Q: An aspartate lies in a loop between the two cysteines of this target, a DUF7455 domain-containing protein from Actinomycetes. How does the starting nanobody meet it?

Target sequence: MAQIAPDTTSLDERDSSHRLTASDRCDSCGAQAYIRVAIGSSELLFCAHHGKKYQDKLATIASNWHDESDRLLQDNRA

Starting nanobody: QVQLQESGGGLVQAGGSLRLSCAASGTTSSINLSGWYRQAPGKEREFVATIRRSGSLRYADSVKGRFTISRDNAKNTVYLQMNSLKPEDTAVYYCAVFRLGDDIEMYWGQGTQVTVSS

The predicted pose of the binder on its target:
């Protein structure tokens, strides 16, 4: 029985590369969002704090996780 | 707990308009994202429009310029105004909301049928 490994190309490449801006606000608190989470066809946005708060729950229900929170370290350093 | 009741569906001719309503009850002060989704027979459920607690809006490309999502906080009701309807808009339309408290909770309505005849 021969099996070729499936090609798992990025499912949401355009959305995964889309940079979050200051106009993107955390759905929990309204601070700037650095995390975009896909849940089915829905989308939630989080600041770094609330992304961490919900991380365990999101890991069980999210289909995609786009995290730009490293920008906080880079932007702060500049 | 949040309960959702959709209304406003029906049969309409192409080019016509309908306004859907989604009335929410229960712990509605903690709703952070509300939206409309639709599912045609034999197809996957697809995103139509959302409104965030901040007031920010998103639309599927297929409905931009024709559909408008809005909210009346005094009535705990979310609306979808559908103009310039096409036969391809025929589907069951579902309201959904997210509550972001100690847990993330998602609630769905039972759906309302929209049929657009040519």
């Amino acid at each position: 029985m021969a099996q070729i490994a499936p090609d798992t190309t990025s499912l949401d490449e355009r959305d995964s590369s889309h940079r979050l801006t200051a106009s993107d606000r955390c759905d929990s608190c309204g601070a700037q969002a650095y995390i975009r989470v896909a849940i089915g066809s829905s989308e939630l946005l989080f600041c770094a704090h609330h992304g961490k708060k919900y991380q365990d729950k999101l890991a069980t229900i999210a289909s995609n996780w786009h995290d730009e929170s490293d920008r906080l370290l880079q932007d702060n350093r500049a | 707990q949040v309960q959702l009741q959709e209304s406003g569906g029906g049969l309409v001719q192409a080019g016509g308009s309908l306004r859907l309503s989604c009335a929410a009850s229960g712990t509605t002060s903690s709703i952070n994202l509300s939206g409309w989704y639709r599912q045609a027979p034999g197809k996957e459920r697809e995103f139509v429009a959302t409104i965030r607690r901040s007031g920010s809006l998103r639309y599927a490309d297929s409905v931009k310029g024709r559909f408008t999502i809005s909210r009346d906080n005094a009535k705990n009701t979310v609306y979808l105004q559908m103009n310039s309807l096409k036969p391809e808009d025929t589907a069951v339309y579902y309201c959904a909301v997210f509550r972001l408290g100690d847990d993330i909770e998602m609630y769905w309505g039972q759906g309302t049928q929209v049929t657009v005849s040519s």

A: The structures and binding effects described here are all computed predictions, with no measurement behind them. Numbering is sequential along each chain, not by an antibody scheme. That aspartate, target Asp27, forms a salt bridge with binder Arg52 in CDR2, and both Arg52 and Arg58 pair with target Glu43. Framework Tyr37 hydrogen-bonds to target Ser42, while CDR3 lies against target Ile39 and Leu44 on the strands and the helical Tyr54, Lys57 and Leu58.

Q: What does L100E+D102G do to this nanobody?

A: It brings a large predicted loss. Binder Leu100 in CDR3 rests against target Asp27, Ser28 and Tyr54, while binder Asp102 only grazes that tyrosine. The variant cannot be placed reliably on the target. A carboxylate beside Asp27 may be repelled, and glycine may loosen the loop, but the effects cannot be separated. The starting sequence remains the working design.

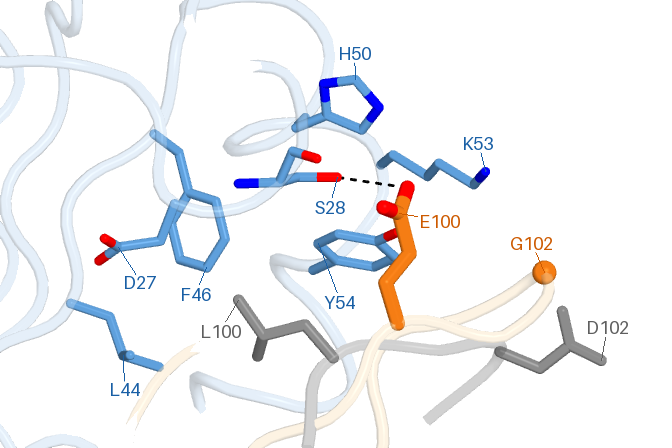
L100E+D102G is shown near target Asp27, Ser28 and Tyr54, with old side chains gray, new ones orange and target residues blue. Each close-up shows one of several predicted models, with close polar atoms joined by dashes; only those that persist from model to model count as bonds in the text.

Q: And R52Y+L100E?

A: Predicted affinity is far lower, and again no dependable binding arrangement emerges. Tyrosine cannot reproduce the salt bridges from binder Arg52 to target Asp27 and Glu43, and Glu100 adds negative charge near that acidic patch. Either could be responsible, and neither is kept.

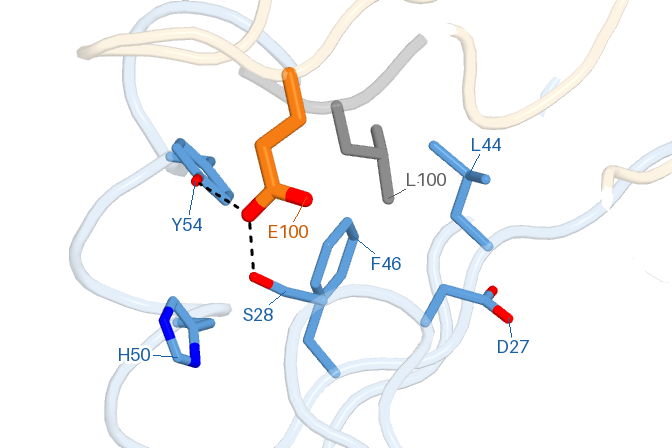
L100E appears with target Asp27, Ser28, Phe46 and Tyr54.

Q: How does D103G fare?

A: Predicted affinity is essentially unchanged. Binder Asp103 in CDR3 leans on target Lys57, whereas glycine only brushes that lysine and target Tyr54. The aspartate's contact seems to contribute little in this design, which stays as it is.

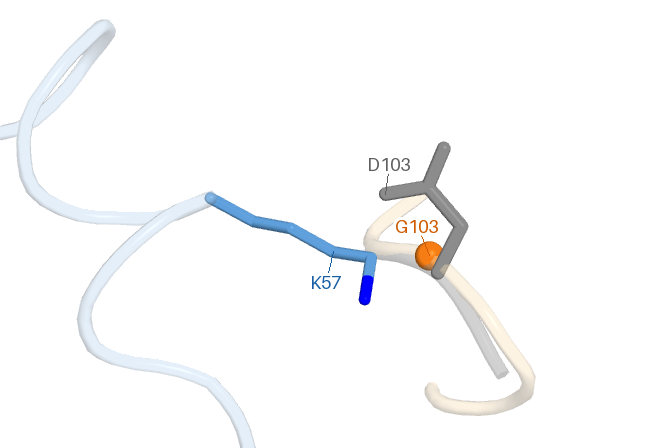
D103G is drawn beside target Lys57.

Q: What about R52E+D102W?

A: The pair is predicted to destabilize the complex severely and is dropped. Glutamate reverses the charge that faces target Asp27 and Glu43, making repulsion a plausible cause. However, the variant has no trustworthy modelled position, and the bulky tryptophan replacing the lightly engaged binder Asp102 may also matter.

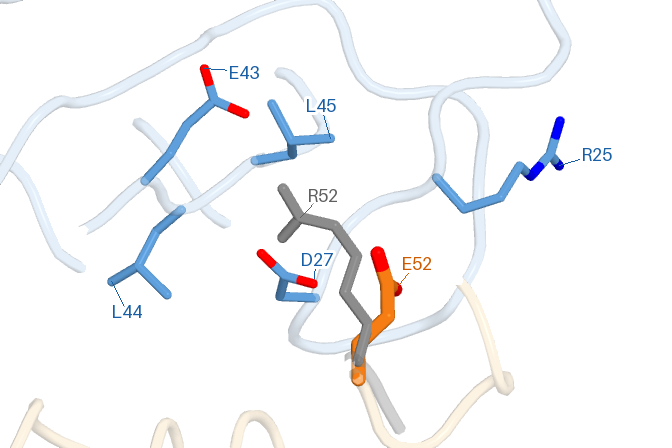
R52E, with the variant laid onto the earlier design's pose, is shown near target Arg25, Asp27 and Glu43.

Q: What happens with S54Y?

A: Predicted affinity is higher. Binder Ser54 in CDR2 has no persistent partner, but tyrosine spreads across the target loop at Asp27, Ser28, Cys29 and Gly30. Its broad ring probably covers surface that serine is too short to reach. Binder Ile104 also picks up target Leu44. This variant becomes the working design.

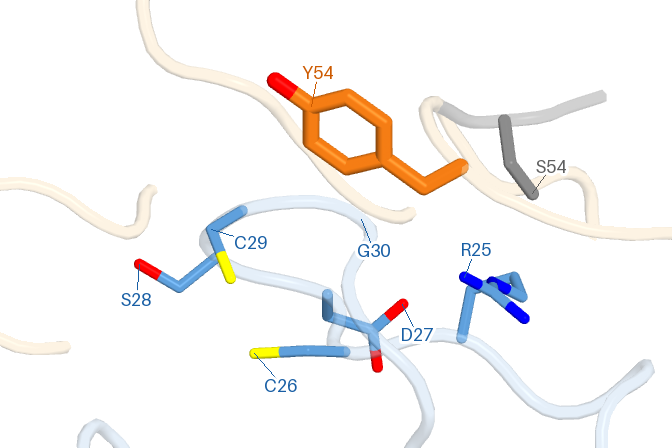
S54Y is shown against the target stretch from Arg25 to Gly30.

Q: How does G55L+L100I compare with that?

A: It gives a predicted loss. Binder Gly55 in CDR2 skims target Arg25, and leucine there finds no lasting contact. Ile100 keeps the old leucine's contacts with target Asp27 and Ser28 and adds target Phe46 and Tyr54, but binder Gly101 loses its backbone hydrogen bond to target Lys53. Either substitution might disturb its loop's shape, and both are left behind.

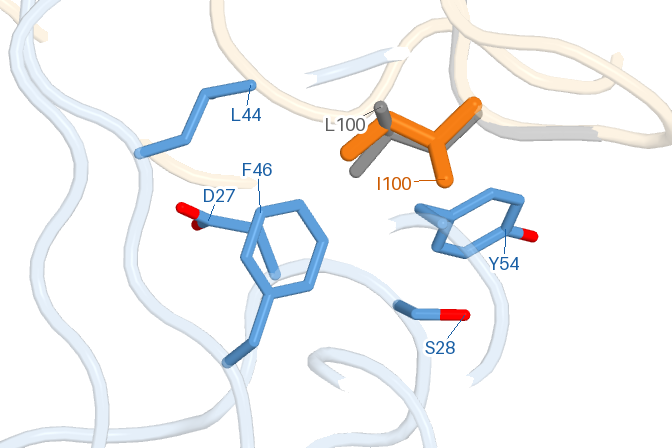
L100I appears among target Asp27, Ser28, Phe46 and Tyr54.

Q: What does D102Y do?

A: The prediction is neutral. Aspartate and tyrosine alike make only glancing contact with target Lys53 and Tyr54, so the ring apparently finds little to cover from this CDR3 position. The working design keeps Asp102.

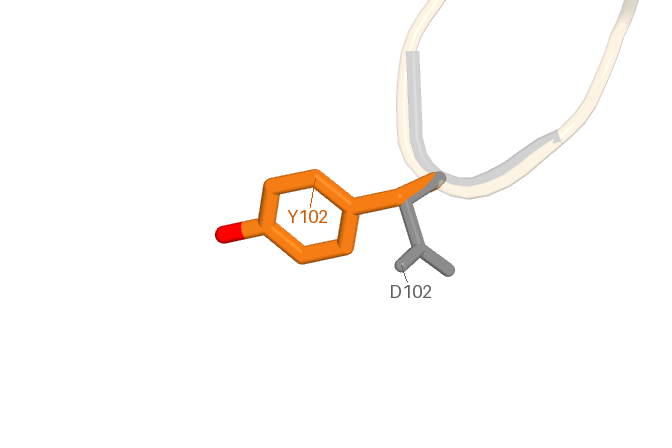
D102Y is shown with no target residue close enough to draw.

Q: And I104Y?

A: It is predicted to destabilize the complex. Binder Ile104 in CDR3 sits against target Leu44, Tyr54 and Leu58. Tyrosine keeps the leucines and reaches target Ile39, Lys57 and Ile61, but gives up target Tyr54. The wider reach does not explain the result; perhaps a large ring with a polar tip fits this mostly hydrophobic spot poorly. Ile104 stays.

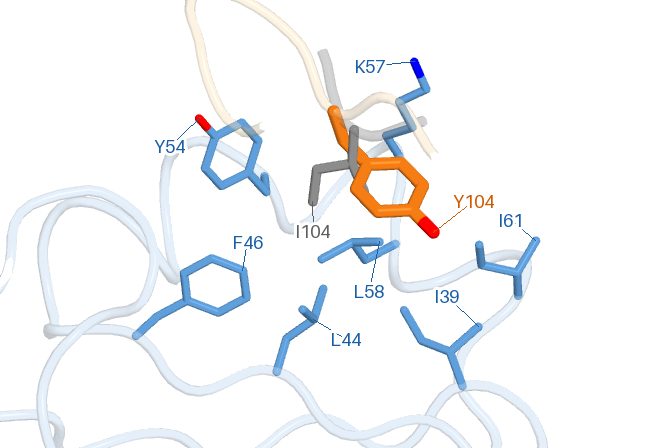
I104Y is drawn with target Ile39, Leu44, Tyr54, Lys57, Leu58 and Ile61.

Q: What comes of L33V+I104V?

A: A predicted gain, and both substitutions enter the working design. In CDR1, Leu33 by now only grazes target Asp27, Glu43 and Leu44, whereas valine settles against Asp27 and Leu44. Binder Val104 holds target Tyr54 and Leu58 but releases Leu44. Elsewhere, the backbone of binder Asp102 gains a hydrogen bond to target Lys57, and binder Arg52 loses one to the backbone of target Glu43. Compact side chains may let the surfaces seat better, though neither valine can be credited alone.

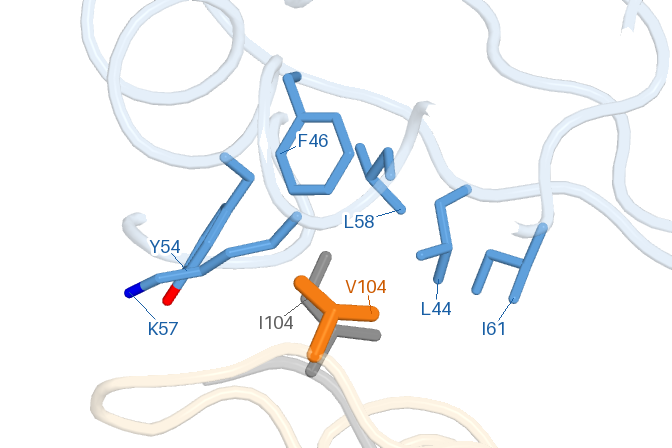
I104V is shown near target Leu44, Tyr54 and Leu58.

Q: How about V33A+D103F?

A: Predicted affinity is lower, so neither is adopted. Binder Ala33 loses valine's contact with target Leu44 and scarcely reaches Asp27. Phe103 only brushes target Tyr54 and Lys57, where aspartate rests against the lysine, and the backbone bond from binder Asp102 to that lysine disappears. Since D103G is neutral in an earlier background, alanine is a reasonable suspect, but phenylalanine may carry its own cost.

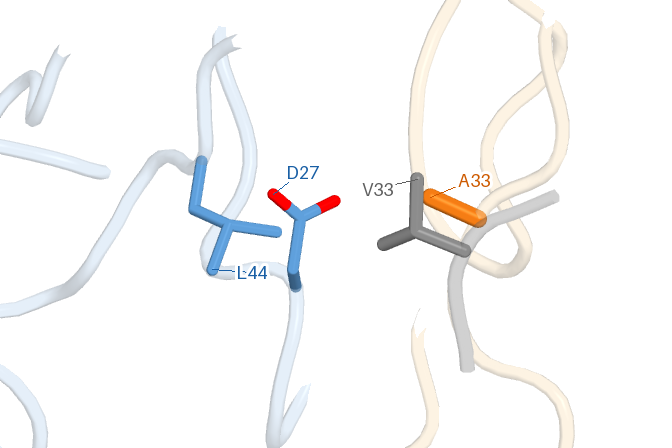
V33A appears beside target Asp27 and Leu44.

Q: What is the effect of E105D?

A: There is no appreciable predicted change. Binder Glu105 in CDR3 has no regular partner, and the shorter aspartate just reaches target Lys57. The backbone hydrogen bond to that lysine moves from binder Asp102 to Val104, apparently an even trade. Glu105 is retained.

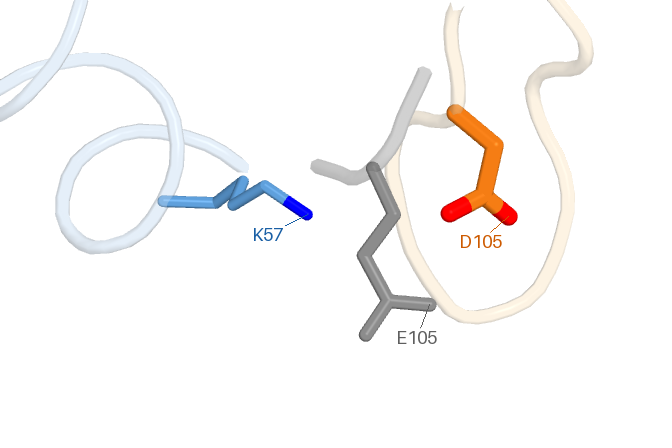
E105D is drawn with target Lys57.

Q: And N32D?

A: Predicted affinity stays about level. Binder Asn32 in CDR1 hydrogen-bonds to the backbone of target Asp27, while aspartate makes only faint contact. Binder Leu100 meanwhile gains target Ser28 and Phe46, which may offset the missing bond. The working design is unchanged.

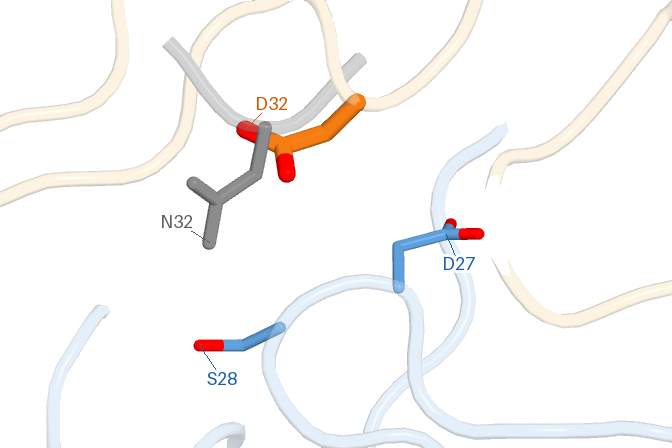
N32D is shown next to target Asp27 and Ser28.

Q: What does V33P give?

A: Much the same predicted affinity. Proline covers target Asp27 and Leu44 as valine does, suggesting that a similar amount of compact hydrocarbon serves equally well. Binder Arg52 regains its bond to the backbone of target Glu43, while binder Asp102 loses its bond to target Lys57. Val33 stays.

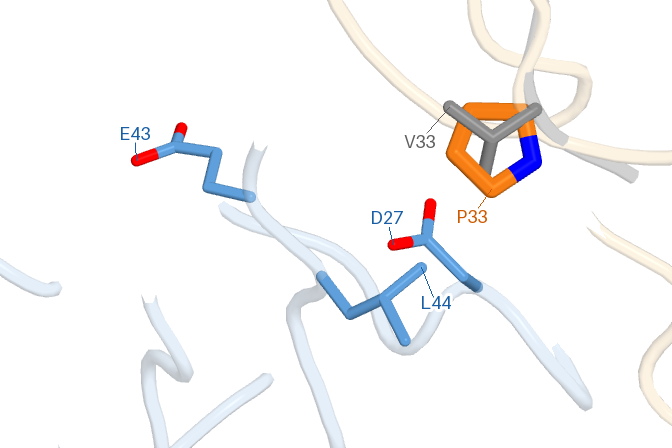
V33P appears with target Asp27, Glu43 and Leu44.

Q: How does R53K+F98W turn out?

A: It is predicted to stabilize the complex and becomes the working design. Binder Phe98 in CDR3 lies on target Ile39, Ser42 and Leu44. Tryptophan keeps the hydrophobic contacts, extends to target Leu58 and hydrogen-bonds to Ser42, which a phenylalanine ring cannot do. Target Lys57 trades its bond to binder Asp102 for a salt bridge with Asp103 and contact with Val104. At binder position 53 in CDR2, neither arginine nor lysine steadily engages the target here. That points toward tryptophan, though no variant isolates it.

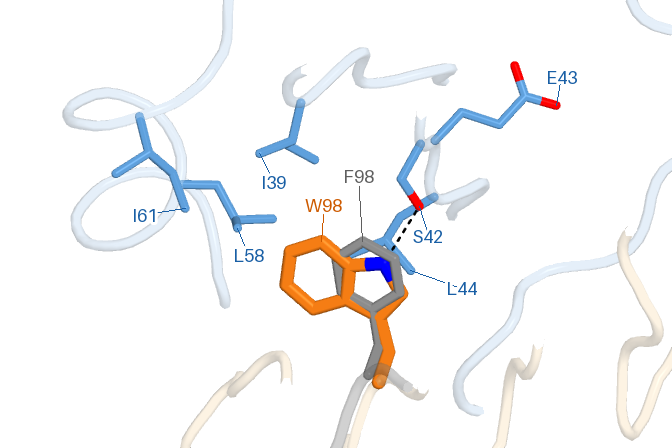
F98W is shown among target Ile39, Ser42, Leu44 and Leu58.

Q: What about S30G+D102Y?

A: The predicted effect is negligible, and neither is carried forward. Binder position 30 in CDR1 makes no sustained contact as serine or glycine. Tyr102, like aspartate, skims target Lys53 and Tyr54, adding only a light touch on Lys57. Both positions look peripheral.

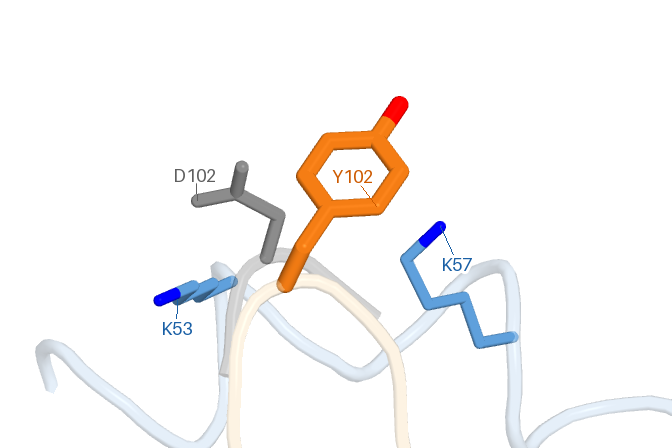
D102Y is drawn near target Lys53 and Lys57.

Q: And G101V?

A: The result is a predicted loss. The backbone of binder Gly101 in CDR3 hydrogen-bonds to target Lys53 and Tyr54, and valine preserves only the bond to the tyrosine. Binder Val104 also leaves target Lys57, although binder Trp98 gains packing against target Ser42 and Ile61. Glycine probably allows a backbone shape that a branched residue resists, and it stays.

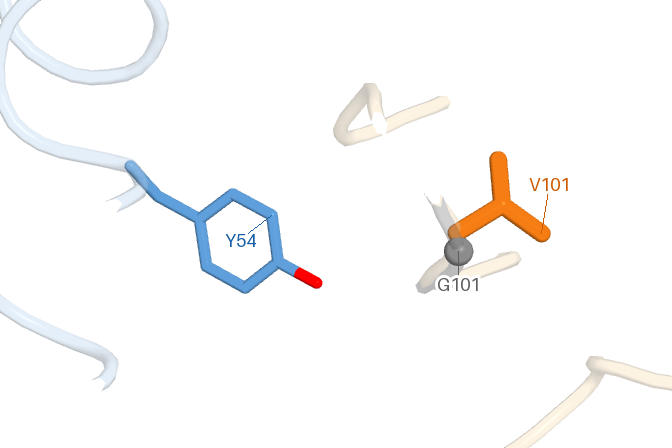
G101V appears beside target Tyr54.

Q: What happens with V33I+Y54I?

A: Predicted affinity is much lower, and the pair is set aside. Binder Tyr54 spans target Arg25 and Asp27 through Gly30, but isoleucine retains only Arg25. Binder Ile33 meets target Asp27 and Leu44 just as valine does, while binder Tyr37 loses its packing against target Ser42. Uncovering the target loop is the likelier cause, consistent with S54Y, though extra bulk at position 33 could contribute.

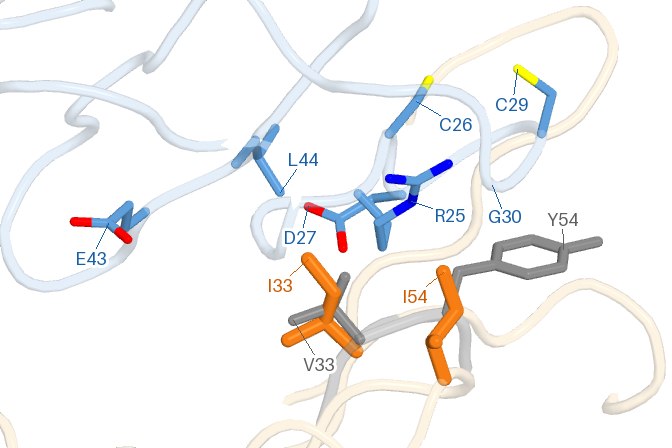
V33I+Y54I is shown with target Arg25, Asp27, Cys29, Gly30 and Leu44.

Q: Which design comes out best overall?

A: The one carrying L33V+R53K+S54Y+F98W+I104V. Its predicted affinity is far higher than that of the starting nanobody, and its interface is modelled with confidence.

Final nanobody: QVQLQESGGGLVQAGGSLRLSCAASGTTSSINVSGWYRQAPGKEREFVATIRKYGSLRYADSVKGRFTISRDNAKNTVYLQMNSLKPEDTAVYYCAVWRLGDDVEMYWGQGTQVTVSS

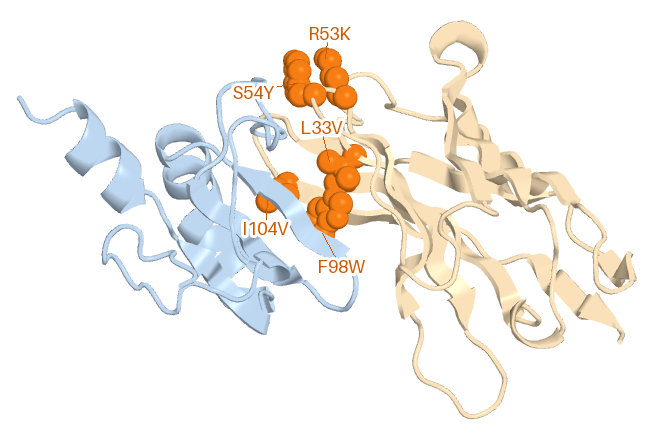
The whole final complex is shown with the target pale blue, the binder pale orange and the side chains that differ from the start as orange spheres.

Q: So what does this target want from a binder?

A: The predictions favor a broad aromatic side chain, tyrosine, at binder position 54 to cover the target's cysteine-containing loop, with binder Arg52 and Arg58 meeting the acidic patch of target Asp27 and Glu43. Around target Ile39, Leu44 and Leu58, they favor tryptophan at binder position 98 and compact hydrophobic residues at 33 and 104, though those preferences rest largely on paired substitutions. Binder Tyr37 and Trp98 hydrogen-bond to target Ser42, binder Leu100 rests on target Asp27, and glycine at 101 keeps the CDR3 backbone bonded to the target helix.

They disfavor variants with acidic residues at binder positions 52 or 100, tyrosine at 104, valine at 101, or no ring at 54, and possibly alanine at 33. Tyrosine at 102 and the other changes tolerated at 30, 32, 103 and 105 bring no predicted benefit. Touching more of the target is not enough: added bulk appears to help where it covers open surface while leaving the neighboring interactions largely intact.